# Reshaping an antibody against a bacterial plasmid stabilization protein

The surface this antibody covers is mostly helical, with aromatic and aliphatic side chains lying among polar and charged ones. It belongs to a bacterial plasmid stabilization system protein, and the sequence shown may be just one domain of it.

Target sequence: MHNIFYTPQAQKDLADIRDFIEKNDPEIAIKVIETIFFYINNLSLFPHIGKQSNSQLWCREIIEPTFRYRIIYEYDGTHVRVVAIFKYKNM

The binder is an antibody Fv, made of heavy-chain and light-chain variable domains.

Starting design: VH: QVQLVQSGPEVKKPGASVKVSCKASGYTFNDHIISWVRQAPGQGLEWLGWIKPVYDKPNYAQKFQGRVTMTTDTSTSTASMELRSLRSDDTAVYYCARERLIVLDISELSYTRALDPWGQGTLVTVSS VL: DIQMTQSPVSLSASVGDRVTITCRASQSIGKNLNWYQQKPGRAPKLLIYYASRLHTGGPSRFSGRGSETEFSLTISSLQPEDFATYYCQQLTETTSTFGQGTKLEIK

A model of the two together, with the target as the first chain:
């Protein structure tokens, strides 16, 4: 199992997502954050499942498919580092 | 309502196999783990393992490695557990449960896990 | 493997009593401990998660405490509907272990 670390930007992204949604629906905000954590946590066992970046070989992305968030992470063979999380608007 | 509904009771002979199914409704099946737990008559709870539906990937308790197979069918939101080479001490109620990841604090990036809800249970009796 | 040991194994108490059930882990589990209530013939129900967090809809007379290796569940004023068996559980991403249970009987 791989440890998962978050950059300050990814931590801020999570807080921003929660804050934006909870203004209208606090229950949905909780579900969204829990779902994002679920898919991030899967990377502890499956760090290679993300689509690899064209520009950096250790930079990858996964899609959280229920609420449609992109999760950008780095994997150096030892650690998983979540870099950014944002809404996947075009699908 | 979030609900897990299990298949009916089974009576088996030693050496046989049993398959218990668990149908989920009221939530997004792929986004949660399904855990399996059993309880022998008059005894406590014993964890058998879990499966992640989105990857159809199980993780088994060491005691049951080699005897248990867990699968999912995401098109029907159904989890199944098969226990092989049954013995009389496998007589138990078998439960499925949804394993939730519960957010504690976003600023600290902290969460925990718990089983909620549980299915109604499936009695499996192994006797000669 | 992490062992979870509950005490007492059983206990009798009167309506209105304050009761405390304990759970000890063989190694530190932080606060990753849950409590479940199981009534006869029924599936367990989540009562407390993360050592001290009351699950939604649970009665406020239930509280949990502890960290690392020592945990307790307290019922501040026992009600007739609280007779049940209570289980603690450690739950990590890869493993789970339950305590052997504490049967609470109402006098």
């Amino acid at each position: 199992m791989h440890n998962i670390f978050y950059t300050p930007q990814a931590q801020k992204d999570l807080a921003d997502i929660r804050d934006f949604i909870e203004k209208n629906d606090p229950e949905i905000a909780i579900k969204v954050i829990e779902t994002i954590f679920f898919y991030i946590n899967n990377l502890s066992l499956f760090p290679h499942i993300g689509k690899q970046s064209n520009s950096q070989l250790w930079c990858r992305e996964i899609i959280e498919p229920t609420f449609r968030y992109r999760i950008i992470y780095e994997y150096d063979g030892t650690h998983v580092r979540v870099v950014a999380i944002f809404k996947y608007k075009n699908m | 309502q979030v609900q897990l509904v299990q298949s009916g009771p089974e009576v088996k002979k030693p050496g046989a196999s049993v398959k218990v199914s668990c149908k989920a409704s009221g939530y997004t099946f792929n986004d949660h783990i399904i855990s399996w737990v059993r309880q022998a008559p008059g005894q406590g709870l014993e964890w058998l393992g879990w499966i992640k539906p989105v990857y159809d990937k199980p993780n088994y308790a060491q005691k049951f490695q080699g005897r248990v197979t867990m699968t999912t069918d995401t098109s029907t939101s159904t989890a199944s557990m098969e226990l092989r080479s049954l013995r009389s001490d496998d007589t138990a109620v078998y439960y499925c449960a949804r394993e939730r990841l519960i957010v504690l604090d976003i600023s600290e990036l902290s969460y925990t896990r718990a089983l909620d809800p549980w299915g109604q249970g499936t009695l499996v009796t192994v006797s000669s | 493997d992490i062992q979870m040991t509950q005490s007492p194994v059983s206990l009798s108490a009167s309506v209105g009593d304050r009761v405390t059930i304990t759970c000890r882990a063989s190694q530190s589990i932080g606060k990753n401990l849950n409590w479940y209530q199981q009534k006869p013939g029924r599936a367990p129900k989540l009562l407390i998660y993360y050592a001290s967090r009351l699950h939604t809809g649970g009665p406020s007379r239930f509280s949990g405490r502890g960290s690392e290796t020592e945990f307790s569940l307290t019922i501040s004023s026992l009600q007739p509907e609280d007779f049940a068996t209570y289980y603690c559980q450690q739950l990590t991403e890869t493993t789970s272990t339950f305590g052997q249970g504490t049967k609470l009987e109402i006098k």

Residues are numbered sequentially along each chain, not by an antibody scheme. Each variant is compared with the reference, meaning the best design up to that point. All structures and binding outcomes here come from computation, and none has been measured.

## Heavy-chain I33L, V54I and Y111E

In the starting design, heavy-chain Ile33 in CDR-H1 grazes the target's Phe38, and Val54 in CDR-H2 rests on target Tyr39. Tyr111 in CDR-H3 lies against target Phe37 and hydrogen bonds to Asn41. They become leucine, isoleucine and glutamate, respectively.

The variant is predicted to bind better and becomes the reference. Leu33 now packs against Phe38, Ile54 stays on Tyr39, and Glu111 keeps the Asn41 bond while giving up Phe37. Hydrogen bonds from the heavy-chain Ser107 backbone to target Gln11 and from light-chain Glu93 to target Ser44 disappear. Fuller coverage of Phe38 may help, but no single swap can take the credit.

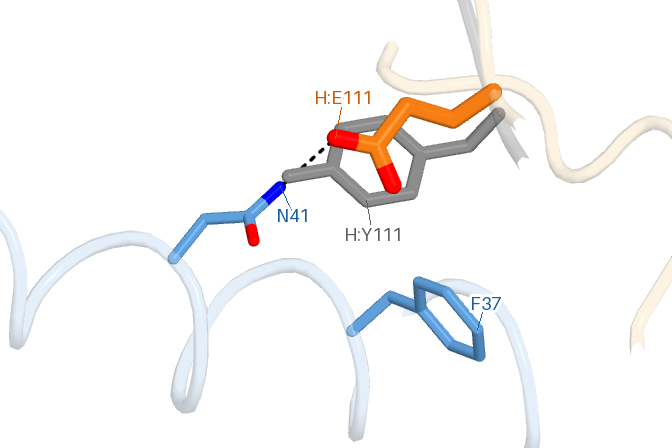
Heavy-chain Y111E beside target Phe37 and Asn41, with the old side chain gray, the new one orange and the target's residues blue. Dashes in these pictures mark polar contacts in a single prediction; only those that persist from model to model count as bonds in the text.

## Heavy-chain H32L and I106W, light-chain T94Y

Heavy-chain His32 in CDR-H1, which brushes target Phe38, becomes leucine. Heavy-chain Ile106 in CDR-H3, nestled among target Leu14, Ala15, Arg18 and Ile33, becomes tryptophan. Light-chain Thr94 in CDR-L3, which touches target Met1, becomes tyrosine.

Predicted binding is far worse, and the swaps are dropped. The antibody cannot be placed reliably, so its new contacts are unknown. Tryptophan may be too bulky for the space that isoleucine fills, though either of the other swaps could also be responsible.

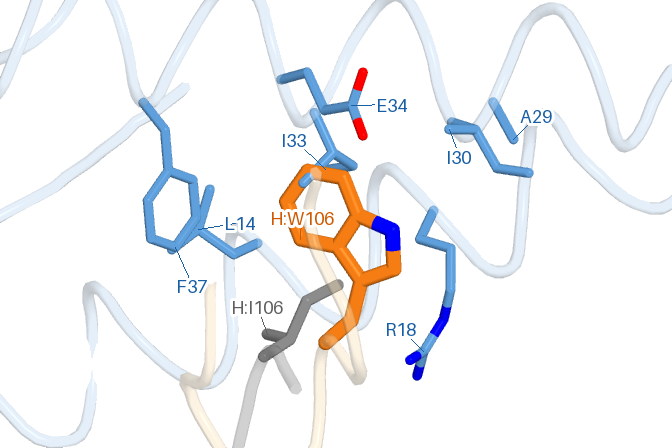
Heavy-chain I106W, laid onto the earlier design's pose, among target residues including Leu14, Arg18, Ile33 and Phe37.

## Heavy-chain K57Y

Heavy-chain Lys57 in CDR-H2 leans on target Phe46. This swap trades its flexible, charged side chain for tyrosine.

With tyrosine, the design is predicted to bind better, and it takes over as the reference. Tyr57 covers target Leu45 as well as Phe46, and a broad ring probably suits these nonpolar neighbors better than lysine does. Elsewhere in the heavy chain, Ser107 regains its backbone hydrogen bond to target Gln11, while Val103 loses its own to Glu34.

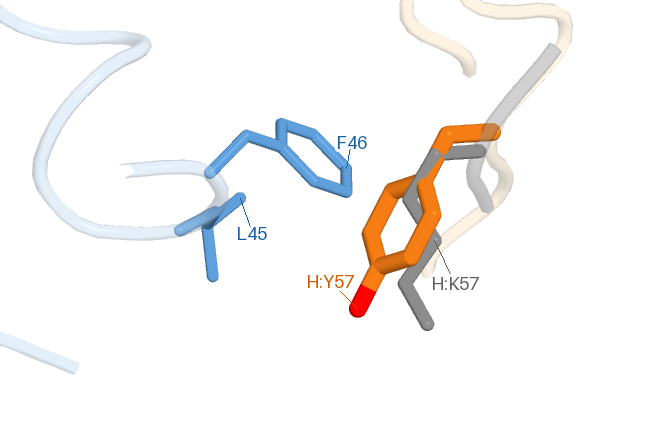
Heavy-chain K57Y with target Leu45 and Phe46.

## Heavy-chain I54V

Heavy-chain Ile54, which rests on target Tyr39, returns to the valine of the starting design.

Predicted binding is about the same, so the reference keeps isoleucine. Val54 makes no lasting contact with the target here. That suggests the contact with Tyr39 adds little, and that V54I is probably not the main source of the first variant's gain.

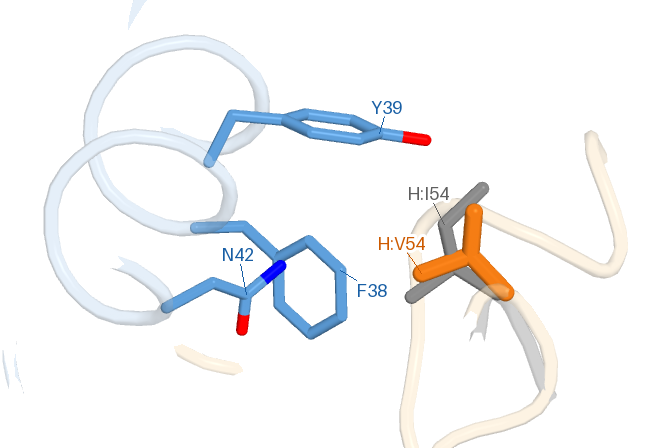
Heavy-chain I54V near target Phe38, Tyr39 and Asn42.

## Heavy-chain D31Q, L33S and Y57N

Heavy-chain Asp31 in CDR-H1 lies against target Thr35 and Tyr39, hydrogen bonds to Tyr39 and Thr66, and sits near the like charge of Glu64. It becomes glutamine. Heavy-chain Leu33, on target Phe38, becomes serine, and heavy-chain Tyr57, on target Leu45 and Phe46, becomes asparagine.

This combination is predicted to bind far worse and is discarded. No trustworthy pose emerges. Any relief from charge repulsion is probably outweighed by putting small polar side chains against nonpolar surface, or by disturbing the bonds of Asp31. These effects cannot be separated.

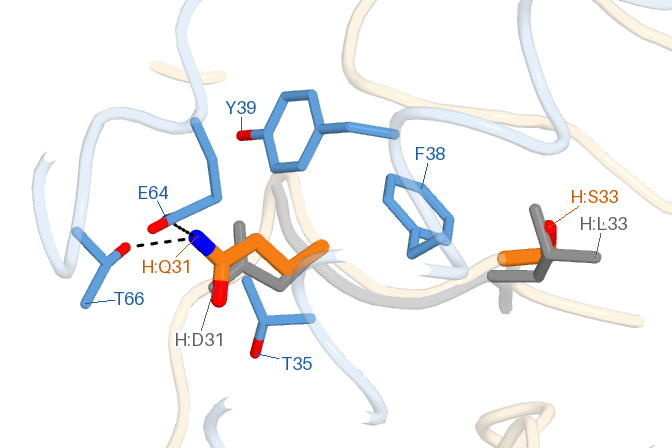
Heavy-chain D31Q and L33S with target Thr35, Phe38, Tyr39, Glu64 and Thr66.

## Heavy-chain E111L

Heavy-chain Glu111 hydrogen bonds to target Asn41. Its replacement, leucine, is similar in size but has no polar group.

The prediction is for worse binding, so glutamate stays. Leu111 loses the bond and settles against target Phe37, as does heavy-chain Leu109, while light-chain Glu93 picks up a hydrogen bond to Asn41. Since these additions do not compensate, the spot beside Asn41 may prefer a polar side chain.

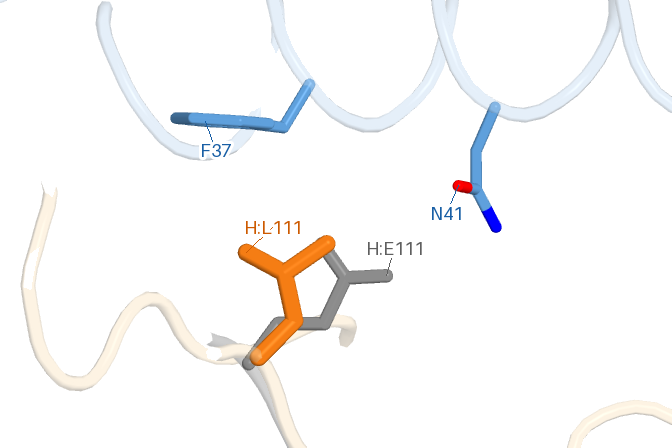
Heavy-chain E111L beside target Phe37 and Asn41.

## Heavy-chain I54V, Y55F and L109F

In CDR-H2, heavy-chain Ile54 on target Tyr39 becomes valine, and heavy-chain Tyr55, which spans target Asn42, Phe46 and Ile49, becomes phenylalanine. In CDR-H3, heavy-chain Leu109, against target Tyr6 and Gln11, also becomes phenylalanine.

The variant is predicted to bind worse, and the reference stands. Val54 again loses steady contact, while Phe55 keeps the tyrosine's partners. Phe109 adds target Leu14, but heavy-chain Ile106 slips off target Ala15. Because I54V alone makes little difference, the likelier causes are the missing hydroxyl at position 55 or the extra bulk at 109.

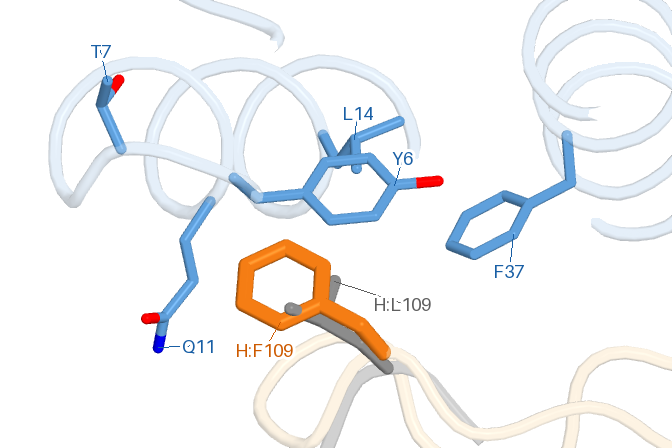
Heavy-chain L109F among target Tyr6, Thr7, Gln11, Leu14 and Phe37.

## Heavy-chain Y57M

Heavy-chain Tyr57, lying across target Leu45 and Phe46, gives way to methionine, which is nonpolar and flexible.

Modelled binding gets worse, and tyrosine is retained. Met57 reaches only Phe46, as the original lysine does, and heavy-chain Lys52 also loses touch with Leu45. Nonpolar character alone seems insufficient, and the breadth of the ring is probably what counts.

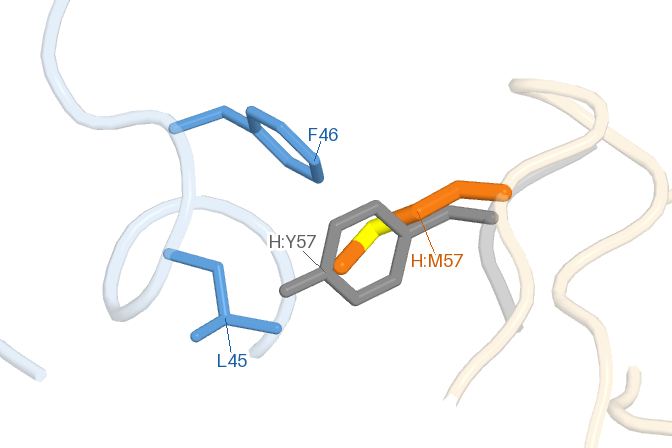
Heavy-chain Y57M next to target Leu45 and Phe46.

## Heavy-chain L101Y

Heavy-chain Leu101 in CDR-H3 presses against target Phe37. Here it is swapped for tyrosine.

The result is far worse predicted binding, so leucine remains. Tyr101 leaves Phe37 and meets target Phe38 and Asn41 instead. The longer, rigid side chain probably cannot fit where leucine sits, and its new partners appear to be a poor substitute.

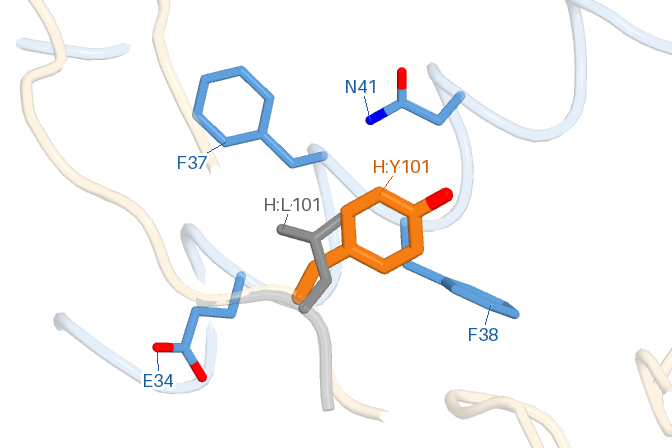
Heavy-chain L101Y with target Glu34, Phe37, Phe38 and Asn41.

## Heavy-chain E111F

Heavy-chain Glu111, the hydrogen-bond partner of target Asn41, becomes phenylalanine, which resembles the starting tyrosine without its hydroxyl.

This design is predicted to bind worse and is set aside. Phe111 cannot make the bond and only skims target Phe37. Heavy-chain Leu109 gains contact with Phe37, but heavy-chain Lys52 and Ile106 lose target Leu45 and Ala15, respectively, and heavy-chain Ser107 loses its backbone bond to target Gln11. A large nonpolar ring here may unsettle the wider interface.

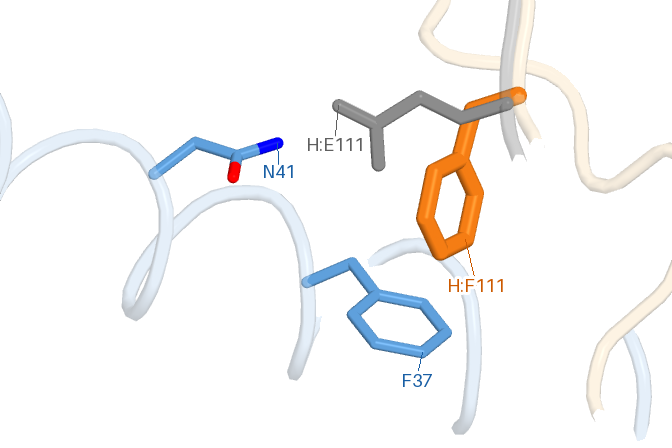
Heavy-chain E111F near target Phe37 and Asn41.

## Heavy-chain E111T

The same heavy-chain Glu111, bonded to target Asn41, now becomes threonine, which is short, polar and uncharged.

Predicted binding is essentially unchanged, and the reference keeps glutamate. Thr111 rests against target Phe37 without bonding to Asn41, so neither that bond nor the negative charge looks essential. Leucine also reaches Phe37 yet fares worse, which hints that threonine's polarity or compact shape makes the difference.

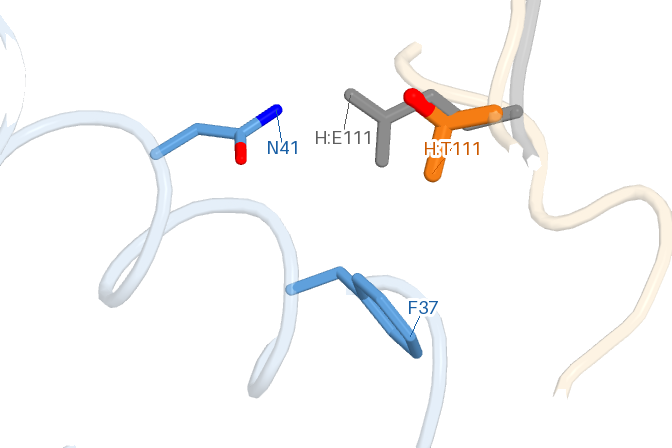
Heavy-chain E111T with target Phe37 and Asn41.

## Heavy-chain R100N

Heavy-chain Arg100 in CDR-H3 forms a salt bridge with target Glu34. Asparagine shortens the side chain and removes its charge.

The variant is predicted to bind about as well as the reference, which stays in place. Asn100 has no stable target contact. Heavy-chain Val103 recovers its backbone bond to Glu34, and heavy-chain Asp31 loses target Thr35. The salt bridge may be worth little, as is common when water competes for the charges, or the recovered bond may offset its loss.

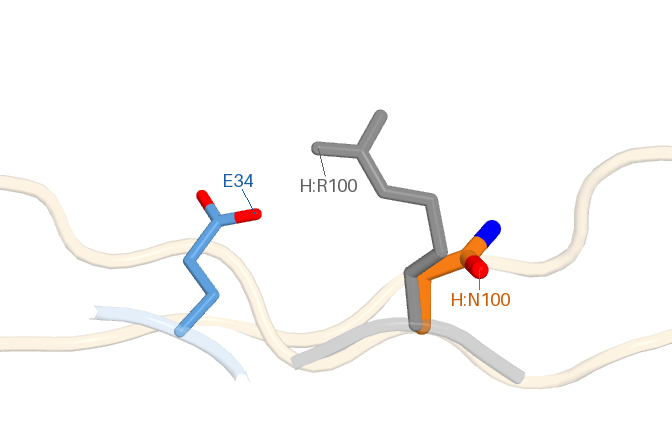
Heavy-chain R100N and target Glu34.

## Heavy-chain R113L

Heavy-chain Arg113 in CDR-H3 makes only glancing contact with target Asn41. It is replaced by leucine.

Binding is predicted to be far worse, and the swap is rejected. No dependable pose is found, and the arginine's slight contact does not explain so large a loss. It may support the shape of CDR-H3 or the pairing of the antibody's chains.

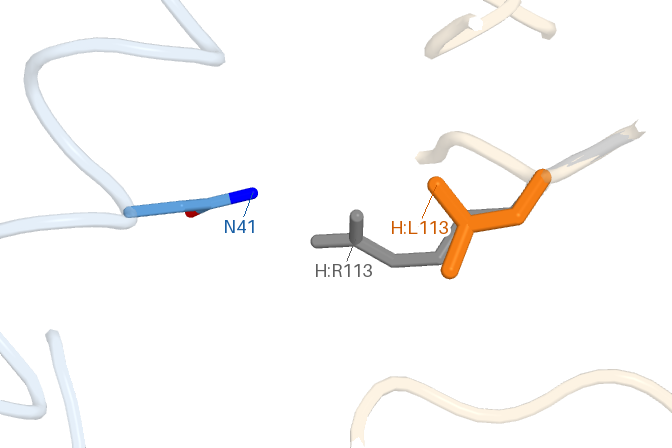
Heavy-chain R113L, laid onto the earlier design's pose, near target Asn41.

## Heavy-chain K52L

Heavy-chain Lys52 in CDR-H2 hydrogen bonds to target Asn42 and lies against Leu45. This swap puts leucine in its place.

The design is predicted to bind better, making it the new reference. Leu52 packs against target Phe38 and Asn42, while heavy-chain Asp31 loses contact with target Thr35. Covering more of Phe38, without the cost of partly burying a charge, probably outweighs the lost hydrogen bond.

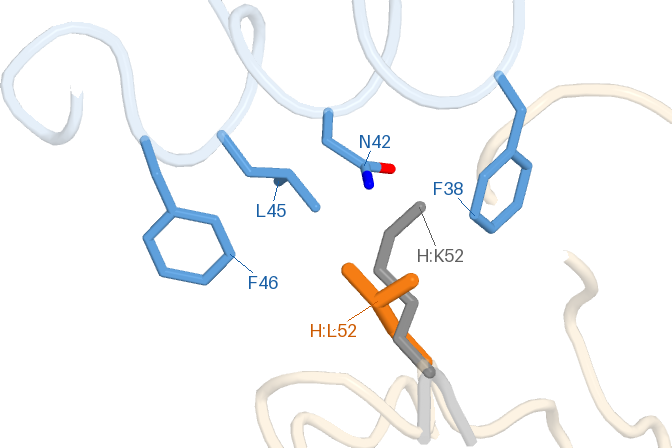
Heavy-chain K52L among target Phe38, Asn42, Leu45 and Phe46.

## Heavy-chain E111G

Heavy-chain Glu111 still hydrogen bonds to target Asn41 in this reference. Glycine removes its side chain altogether.

Worse binding is predicted, so glutamate is kept. Gly111 scarcely reaches target Phe37. Heavy-chain Leu101 gains contact with Asn41, and heavy-chain Tyr55 loses target Asn42. Glycine supplies neither glutamate's bond nor threonine's packing, and it may also loosen the loop.

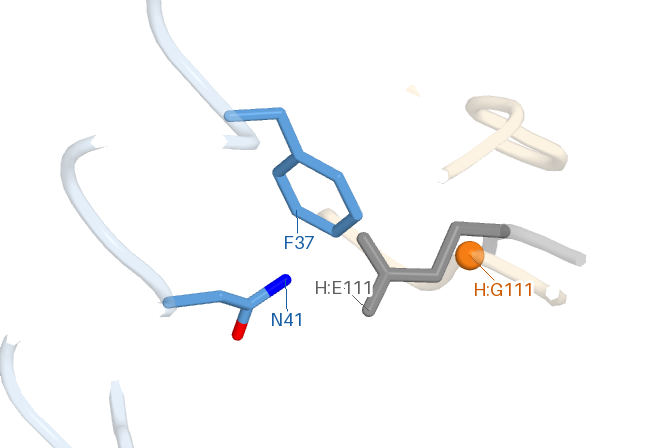
Heavy-chain E111G beside target Phe37 and Asn41.

## Heavy-chain V103L

Heavy-chain Val103 in CDR-H3 sits against target Ile33, Glu34 and Phe37, and in this reference its backbone hydrogen bonds to Glu34. Leucine adds a carbon.

Predicted binding holds about level, and valine stays. Leu103 keeps the same partners and the backbone bond. Heavy-chain Leu101 and Leu109 gain target Glu34 and Phe37, respectively, while heavy-chain Ile106 loses target Ala15. The site seems to accept either branched side chain.

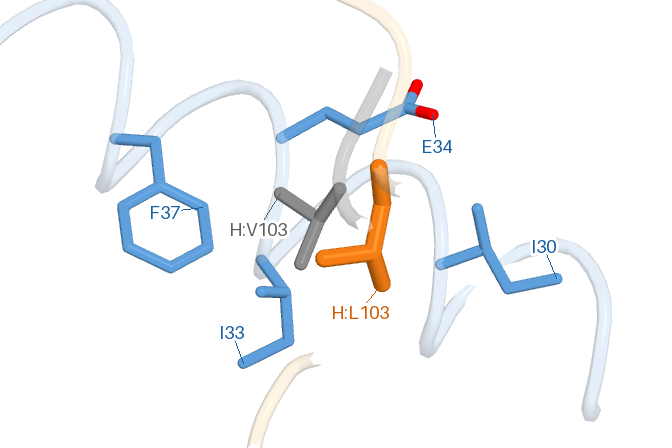
Heavy-chain V103L with target Ile30, Ile33, Glu34 and Phe37.

## The final design: heavy-chain I33L, K52L, V54I, K57Y and Y111E

The best design overall is the reference established by K52L. It carries these five heavy-chain swaps with an unchanged light chain, and it is predicted to bind far better than the start, with a confidently modelled interface.

Final design: VH: QVQLVQSGPEVKKPGASVKVSCKASGYTFNDHLISWVRQAPGQGLEWLGWILPIYDYPNYAQKFQGRVTMTTDTSTSTASMELRSLRSDDTAVYYCARERLIVLDISELSETRALDPWGQGTLVTVSS VL: DIQMTQSPVSLSASVGDRVTITCRASQSIGKNLNWYQQKPGRAPKLLIYYASRLHTGGPSRFSGRGSETEFSLTISSLQPEDFATYYCQQLTETTSTFGQGTKLEIK

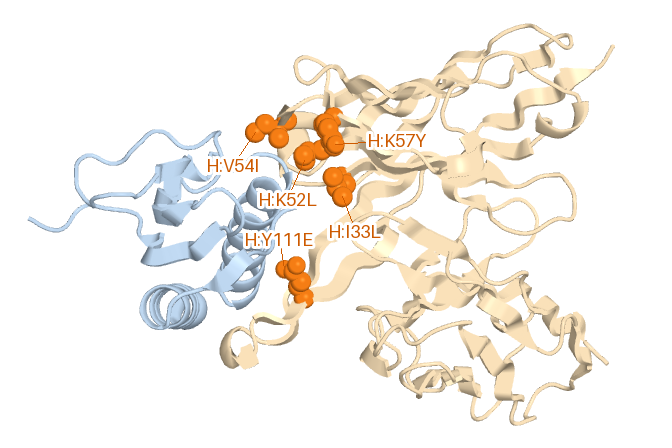
The whole final complex, with the target pale blue, the binder pale orange and the side chains that differ from the start as orange spheres.

## What this target wants from a binder

The predictions favor nonpolar coverage of the target surface around Phe38, Leu45 and Phe46. The clearest evidence is for leucine at heavy-chain position 52 and tyrosine at 57, each an improvement on its own. Heavy-chain Leu33 and Tyr55 extend that coverage, though neither is tested alone, and position 54 accepts valine or isoleucine. Nearby, heavy-chain Asp31 supplies hydrogen bonds to target Tyr39 and Thr66.

In CDR-H3, the favored design uses branched aliphatic side chains. Heavy-chain Leu101 and valine or leucine at 103 cover target Phe37, while heavy-chain Ile106 sits by target Leu14 and Ile33, and heavy-chain Leu109 by target Tyr6. Heavy-chain position 111 does better with glutamate or threonine than with leucine, phenylalanine or glycine. The light chain contributes only contact with target Met1.

The predictions argue against tyrosine at heavy-chain 101 and methionine at 57. Less certainly, because those swaps come in groups, they discourage large rings at 106 and 109 and small polar residues at 33 and 57. They also caution against judging a residue by its contacts alone: heavy-chain Arg100 can give up its salt bridge with little predicted change, while heavy-chain Arg113, which hardly meets the target, is best left in place.